The target is SecB, a bacterial protein export chaperone, here from Rhodobacterales, and the binder is a nanobody. Residues are numbered sequentially along each chain.

Target, SecB: MQPDIQVAVSLDARKRPADHQYEVINKFKVTSKNKVNGDTLFLMELEYGGIFHVEGVADEQMHPFLLIECPRLLFPFIRRIISDVTRDGGFPPLNVDTVDFLALYRQELARRAAETQPAQVS
Binder, the starting nanobody: QVQLQESGGGLVQPGGSLRLSCAASGSISGLAQVGWYRQVPGKERELVATISRQGAALFADSARGRFTISRGNAKNTVYLQMNNLKPEDTAVYYCWSKDLYNRDEETWGQGTQVTVSS

Folding the sequences together gives this model.
Amino acid sequence: MQPDIQVAVSLDARKRPADHQYEVINKFKVTSKNKVNGDTLFLMELEYGGIFHVEGVADEQMHPFLLIECPRLLFPFIRRIISDVTRDGGFPPLNVDTVDFLALYRQELARRAAETQPAQVS
Amino acid sequence: QVQLQESGGGLVQPGGSLRLSCAASGSISGLAQVGWYRQVPGKERELVATISRQGAALFADSARGRFTISRGNAKNTVYLQMNNLKPEDTAVYYCWSKDLYNRDEETWGQGTQVTVSS
Repeated sequence: MQPDIQVAVSLDARKRPADHQYEVINKFKVTSKNKVNGDTLFLMELEYGGIFHVEGVADEQMHPFLLIECPRLLFPFIRRIISDVTRDGGFPPLNVDTVDFLALYRQELARRAAETQPAQVS
Repeated sequence: QVQLQESGGGLVQPGGSLRLSCAASGSISGLAQVGWYRQVPGKERELVATISRQGAALFADSARGRFTISRGNAKNTVYLQMNNLKPEDTAVYYCWSKDLYNRDEETWGQGTQVTVSS
């Protein structure tokens, strides 16, 4: 059996009350399907966050820092968790491929630009 | 060695809801995963849902969108909320755990019957 693995990733960041502290959250949804008949073998949901102390980053660079670099730093821990959880659940350990966090960030920027355009009513 | 005790099973009509509870005799911080499997007589036990120490939730497709799993903040209890129950969900539900340090060590509860019948 050769599973088809689909991974959906979403990212969020928020400023915390303490000075220079930010929380960055990675949300992973993993679906494993049997390639032959399309049946879902399992679904996994994981929300993993980290608290970062950030100083010396210009205001205009803060958003890409929090949504590219910080998620990249968290990813090795997420990979380990996914591998352990699938193995413990009786499946072959799943090693998620490296995520292109820059590409994800660019997609988020495009989404935000589309949302900020005013709707035109004629 | 942890002991697991299930509660919350019973008879429910199709479309109804049940909440299963699994109380552990020791700290669940020593468990890598805890969750639920189910068994229909004559068939193998099958995954329903598990949750890891880190909060990673693993589901069978049959539970998709209908069941949620959570850990109680009071500690040592795991909940399975089952909504929109179907006759196919009729089974004995077993709480299950995997030890954090001895990864081959699994513990099972005694099971609780869930019957979904019109």

Every structure and every outcome here is computed, not measured, so real binding could turn out differently.

Trial 1 makes four edits to the starting design: A32P in CDR1, and Q54K, G55A and L58V in CDR2. Would they likely compromise the hold of the binder on the target?

Result: Yes, and badly, by prediction; the starting design remains the running best. Its Leu58 packs on the target's Phe42, Met44, Val85 and Phe91, and its Gln54 on Ile81. With the edits, the model settles on no dependable placement. Val is smaller than Leu and may fill that greasy patch less well, but four edits together leave the blame unassigned.

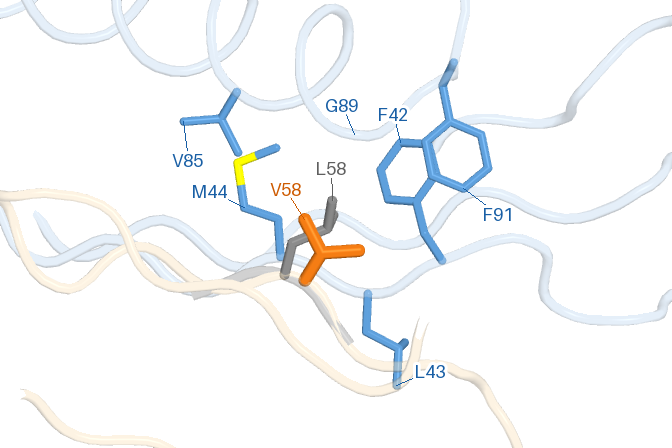
The L58V edit, laid onto the earlier design's pose, with the old side chain gray, the new one orange and target residues including Phe42, Met44, Val85 and Phe91 blue. Here and below, any dashes link polar atoms that lie close in one sampled model; the description keeps to bonds found in a majority of the models.

Trial 2 makes one edit, Q54M in CDR2. Does it weaken the interaction between the binder and the target?

Result: Yes, the predicted interaction is far weaker, and the running best stands. Gln54 packs on the target's Ile81; with Met54 the modelled complex is no longer trustworthy. Met is about as long as Gln but lacks its polar amide, so the loss of that group is a likely reason. This edit stands alone, so the result belongs to it.

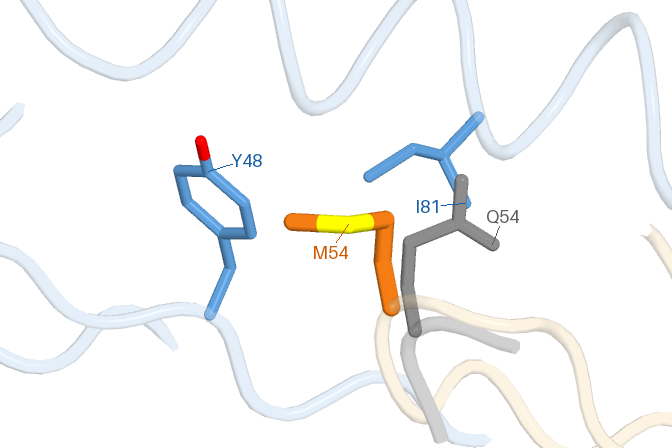
The Q54M edit beside the target's Tyr48 and Ile81.

Trial 3 combines A56L and F59Y in CDR2 with K98Q in CDR3. Is binding to the target preserved in this variant?

Result: No, it is predicted to be much reduced, and the edits are dropped. Ala56 packs on the target's Leu46, Phe59 shares a backbone-to-backbone hydrogen bond with Leu43, and Lys98 forms a salt bridge with Asp88. None of these can be relied on in the new model. Gln98 has no charge to offer Asp88, which probably hurts, though the share of each edit is unknown.

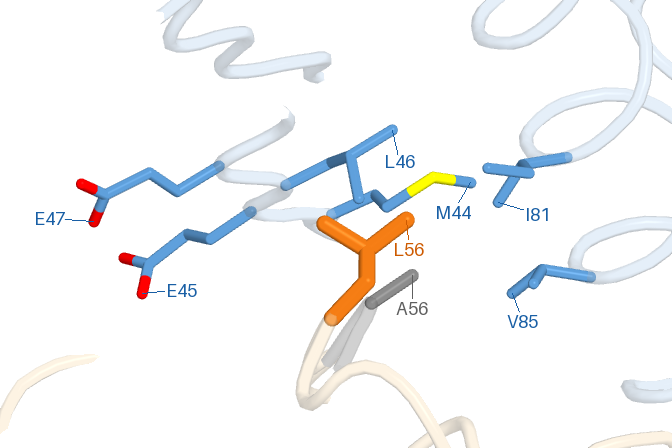
The A56L edit, laid onto the earlier design's pose, near the target's Leu46, Ile81 and Val85.

Trial 4 tests F59V by itself. Would it make the binder better?

Result: Probably not; it looks worse, and Phe59 stays in the running best. The contact seen for Phe59 is made by its backbone, to the target's Leu43, and a side-chain edit need not break that. Yet the variant's pose is uncertain. Val is smaller and has no aromatic ring, and that loss may matter, though the contacts do not show how.

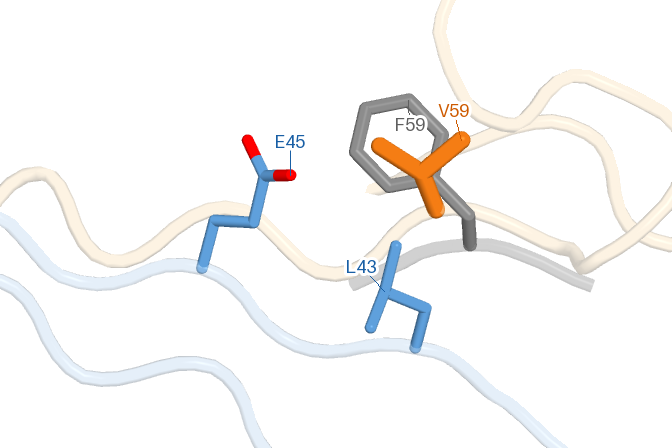
The F59V edit beside the target's Leu43 and Glu45.

Trial 5 joins S52M in CDR2 to W96Y and R103Y in CDR3. What does the trio do to affinity for the target?

Result: Lowers it sharply, by prediction, so the running best is unchanged. Trp96 packs on the target's Asp88, Ser52 lies only loosely near Val85, and Arg103 sits close to Arg87, a like charge. Removing that repulsion might sound helpful, but the new model gives no reliable interface, and the contacts do not say which edit is at fault.

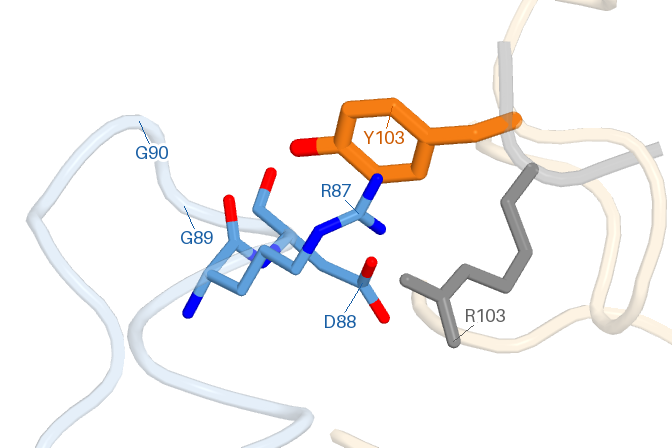
The R103Y edit, laid onto the earlier design's pose, near the target's Arg87 and Asp88.

Trial 6 changes one CDR1 residue, Q33V. Would swapping the running best for this variant improve our hit against the target?

Result: Yes, a predicted improvement, and Val33 is carried forward. Gln33 packs on the target's Val85 and Asp88; Val33 keeps only Asp88, and Leu58 loses its packing on Met44. Fewer contacts, yet a better rank: the contacts do not explain this one.

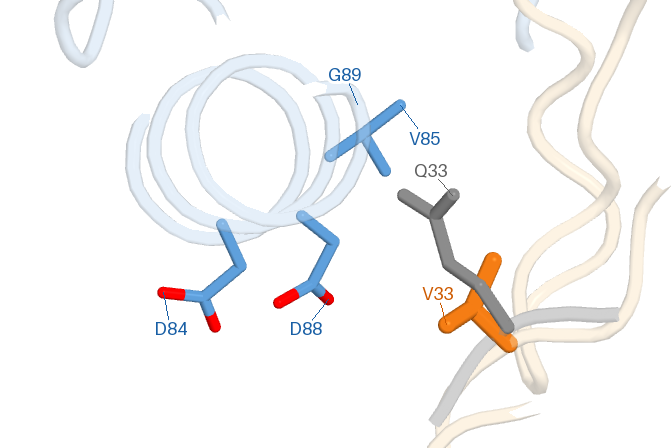
The Q33V edit beside the target's Val85 and Asp88.

Trial 7 places four edits side by side in CDR2: Q54M, G55R, A56L and A57I. Would they likely compromise the hold of the binder on the target?

Result: Yes, severely, according to the model, and none is kept. Before the edits, Gln54 packs on the target's Ile81, Ala56 packs on Leu46, and Ala57 pairs backbone to backbone with Glu45. Afterward no pose is dependable. Q54M already fares badly alone, and the bulkier side chains may crowd the loop, but their separate effects stay hidden.

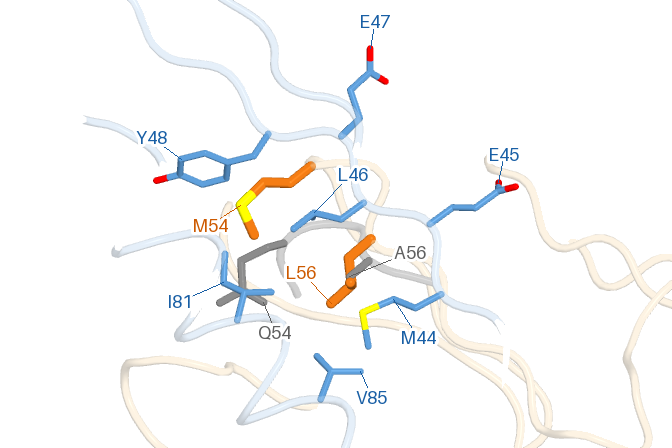
The A56L and Q54M edits near the target's Leu46, Ile81 and Val85.

Trial 8 makes G55L and L58P in CDR2 and R103W in CDR3. Do they weaken the interaction between the binder and the target?

Result: Yes, the interaction is predicted to weaken greatly, and the Val33 design stays in front. In it, Arg103 forms a salt bridge with the target's Asp88, and Leu58 packs on Phe42, Val85 and Phe91. Trp103 carries no charge to pair with Asp88, a plausible cost, but the three edits cannot be separated.

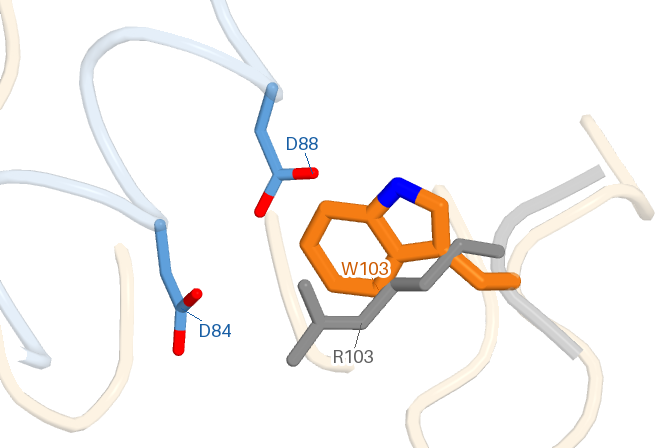
The R103W edit, laid onto the earlier design's pose, beside the target's Asp84 and Asp88.

Trial 9 tries S52N and L58F in CDR2 with R103Q in CDR3. Is binding to the target preserved?

Result: No, it is much reduced in the prediction, and the running best holds. The same Arg103 salt bridge and Leu58 packing are at stake, and the new pose is too uncertain to show either. Gln103 is polar but uncharged, so it cannot replace the salt bridge; Phe58, larger than Leu, may also fit poorly.

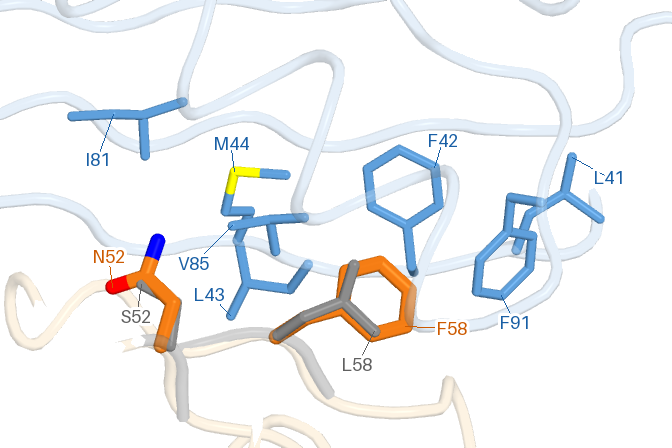
The L58F and S52N edits, laid onto the earlier design's pose, near the target's Phe42, Met44, Val85 and Phe91.

Trial 10 makes L31F and V33Q in CDR1 and A57K in CDR2. Would these make the binder better?

Result: Probably, yes; the prediction improves, and all three become part of the running best. Gln33 returns, its side chain now hydrogen-bonding to the backbone of the target's Val85 while packing on Val85 and Asp88. Lys57 keeps the backbone pairing with Glu45, Leu58 regains Met44, and residue 31 touches nothing steadily before or after. The added hydrogen bond may help, but the edits share the credit.

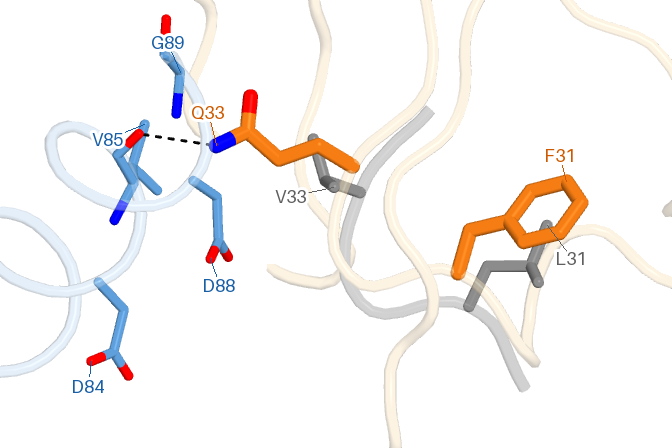
The V33Q and L31F edits near the target's Val85 and Asp88.

Trial 11 takes G30R in CDR1, L58I in CDR2, and D104R and E105I in CDR3. What do they do to affinity for the target?

Result: Raises it, the model predicts, and all four are carried forward. Ile58 packs on the target's Phe42, Met44, Val85 and Phe91, recovering Val85. Ser52 also packs on Val85, Lys98 gains a side-chain hydrogen bond to the backbone of Asp88, and Arg103 no longer crowds Arg87. Residues 30, 104 and 105 make no steady contact. Ile keeps the greasy character this patch seems to favor, though no edit is isolated.

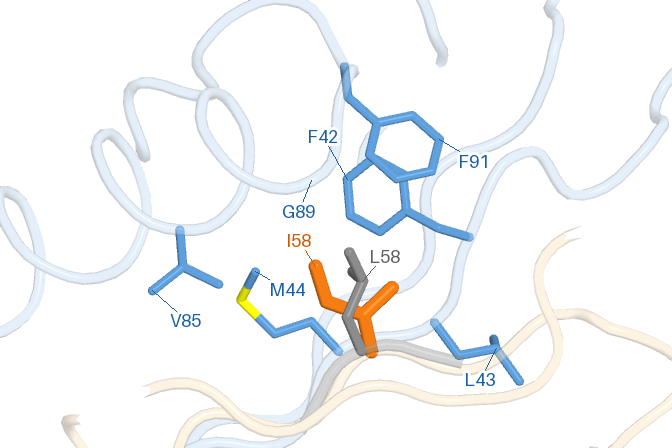
The L58I edit among the target's Phe42, Met44, Val85 and Phe91.

Trial 12 makes A32Q in CDR1 with I58L and F59M in CDR2. Would swapping the running best for this variant improve our hit against the target?

Result: No, a predicted setback, so Ile58 and its neighbors stay. Leu58 keeps all four of Ile58's contacts, and residue 59 keeps its backbone pairing with the target's Leu43. But Ser52 loses Val85, Lys98 loses its hydrogen bond to Asp88, and Arg103 again nears Arg87. That renewed repulsion may outweigh the salt bridge Arg103 gains with Asp84.

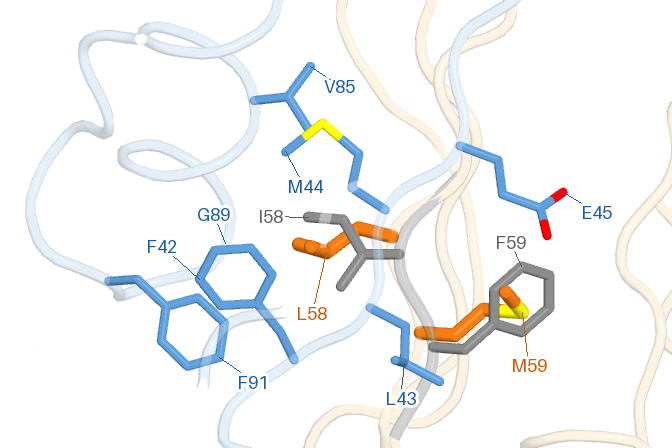
The I58L and F59M edits near the target's Phe42, Leu43, Met44 and Glu45.

Trial 13 combines Q33R in CDR1, Q54K and G55A in CDR2, and R103G in CDR3. Would they likely compromise the hold of the binder on the target?

Result: Yes, heavily, in the prediction, and the running best is untouched. Gln33's hydrogen bond to Val85, Gln54's packing on Ile81 and Arg103's salt bridge with Asp88 all lose a reliable model. Gly103 has no side chain to meet Asp88, a likely part of the damage.

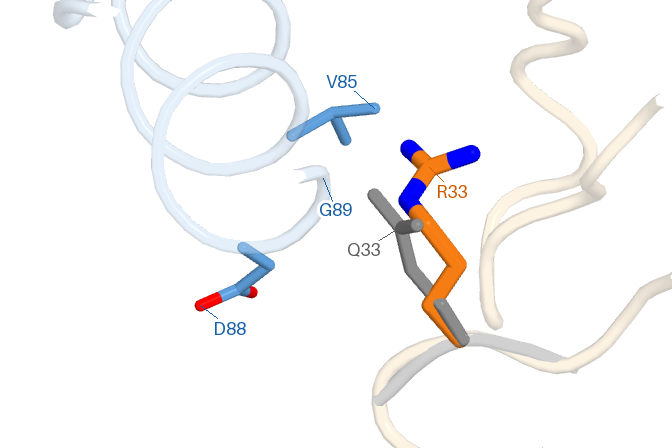
The Q33R edit, laid onto the earlier design's pose, beside the target's Val85, Asp88 and Gly89.

Trial 14 makes S52G and G55F in CDR2 and R103Y in CDR3. Do they weaken the interaction between the binder and the target?

Result: Yes, very much so by prediction, and the edits are set aside. Here the contacts can be followed: Tyr103 turns to the target's Arg87, and the salt bridge with Asp88 is gone. Gly52 loses Val85, and Ile58 loses Phe91. New contacts from Ala32, Gln33 and Arg53 do not make up for it. Losing the charge pair probably costs the most obvious attraction, but the edits came together.

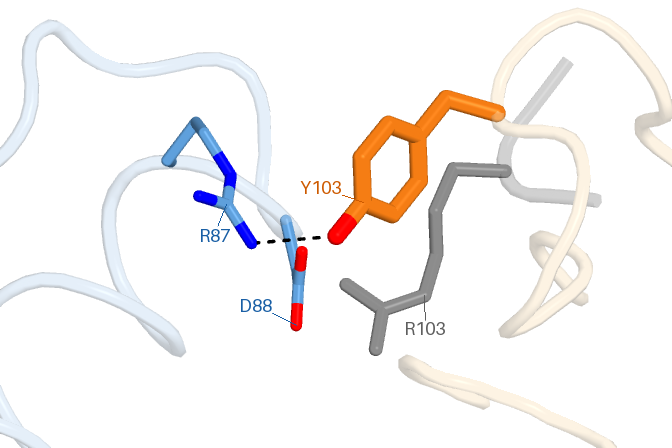
The R103Y edit beside the target's Arg87 and Asp88.

Trial 15 makes A32R in CDR1 with S52D and Q54H in CDR2. Is binding to the target preserved in this variant?

Result: No, it is predicted to be reduced, and the running best continues. On paper little is lost: Arg32 gains a salt bridge with the target's Asp88, Asp52 still packs on Val85, and His54 on Ile81. However, Arg103 comes close to Arg87 again. A charged Asp against greasy Val85 is also a plausible penalty.

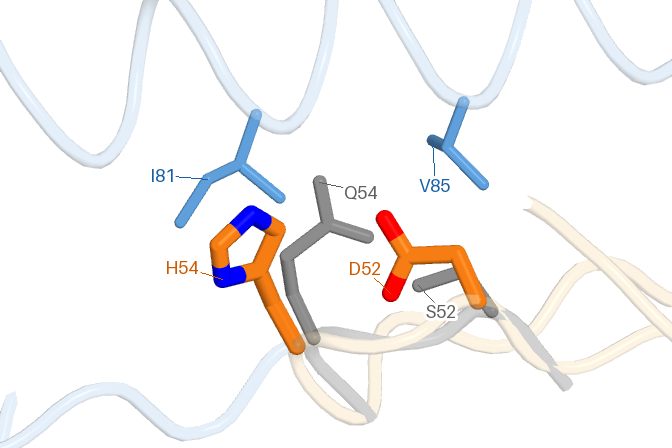
The Q54H and S52D edits near the target's Ile81 and Val85.

Trial 16 makes G55A, A56F and F59M in CDR2 and K98N in CDR3. Would they make the binder better?

Result: Probably not; it looks far worse, and nothing is carried forward. Ala56 packs on the target's Leu46 and Val85, and Lys98 reaches the backbone of Asp88; neither contact has a dependable counterpart now. Phe56 is much larger than Ala and may not fit, but the grouping leaves this open.

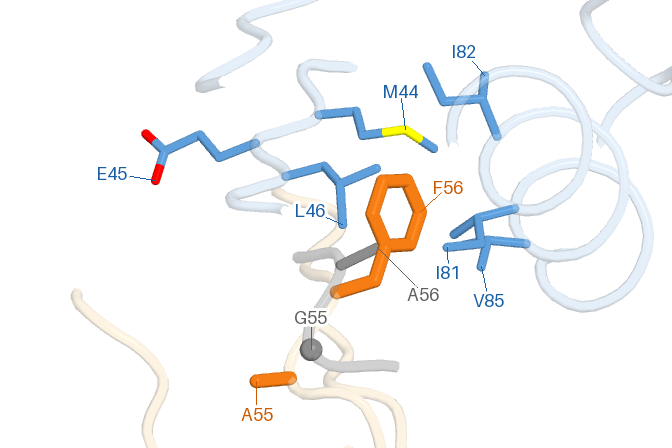
The A56F and G55A edits, laid onto the earlier design's pose, near the target's Leu46, Ile81 and Val85.

Trial 17 stays within CDR2: A56Y, I58Y and F59S. What do they do to affinity for the target?

Result: Lowers it by a wide margin, as predicted, so the running best keeps its place. Ala56, Ile58 and Phe59 form a continuous stretch against the target's Leu43 to Leu46, Val85 and Phe91, and the model cannot place their replacements with assurance. Two side chains grow and one shrinks, so size is a likely problem, with no single culprit.

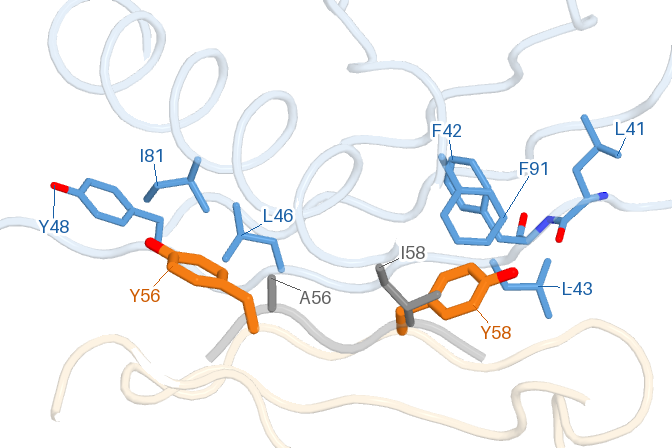
The A56Y and I58Y edits, laid onto the earlier design's pose, near the target's Phe42, Leu46, Ile81 and Phe91.

Trial 18 tests A56F alone. Would swapping the running best for this variant improve our hit against the target?

Result: No, a large predicted setback, and Ala56 stays. Ala56 packs on the target's Leu46 and Val85, and with Phe56 the pose becomes unreliable. Since nothing else changes, the edit itself is responsible, and Phe's bulk is the likely reason.

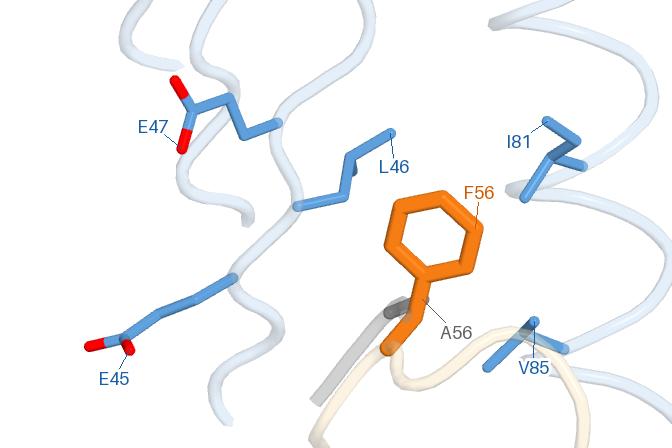
The A56F edit beside the target's Leu46, Ile81 and Val85.

The overall best is therefore the design from trial 11, predicted to be far better than the start. It differs by G30R, L31F, A57K, L58I, D104R and E105I.

Final design: QVQLQESGGGLVQPGGSLRLSCAASGSISRFAQVGWYRQVPGKERELVATISRQGAKIFADSARGRFTISRGNAKNTVYLQMNNLKPEDTAVYYCWSKDLYNRRIETWGQGTQVTVSS

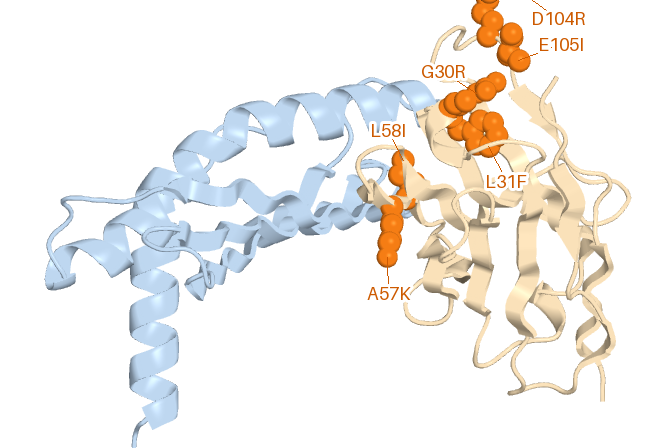
The whole final complex, with the target pale blue, the binder pale orange and the side chains that differ from the start as orange spheres.

So what does this target want from a binder? The predictions favor a compact, greasy CDR2 held in place by polar and charged contacts around it. Position 58 wants a mid-sized aliphatic side chain, Ile or Leu, against Phe42, Met44, Val85 and Phe91; Val, Pro, Phe and Tyr all appear in failing groups. Position 56 wants Ala, since Phe fails alone and Leu and Tyr fail in company. Position 54 wants Gln over Ile81: Met fails alone, while Lys and His fail only alongside other edits. Position 59 wants Phe, as Val alone is worse and Tyr, Met and Ser do no better in groups.

Around Asp88, the predictions favor keeping Lys98 and Arg103, whose positive charges suit it; every replacement tried falls short, though always in combination. Arg103 is best kept clear of Arg87. Position 33 accepts Val or Gln, while Arg fails in a group. Position 57 tolerates Lys, with its backbone pairing to Glu45 intact. Gly55 and Ser52 are safest left alone, on evidence that is only ever shared. The gains that came with residues 30, 31, 104 and 105 have no contact to explain them, so treat those edits as promising, not understood.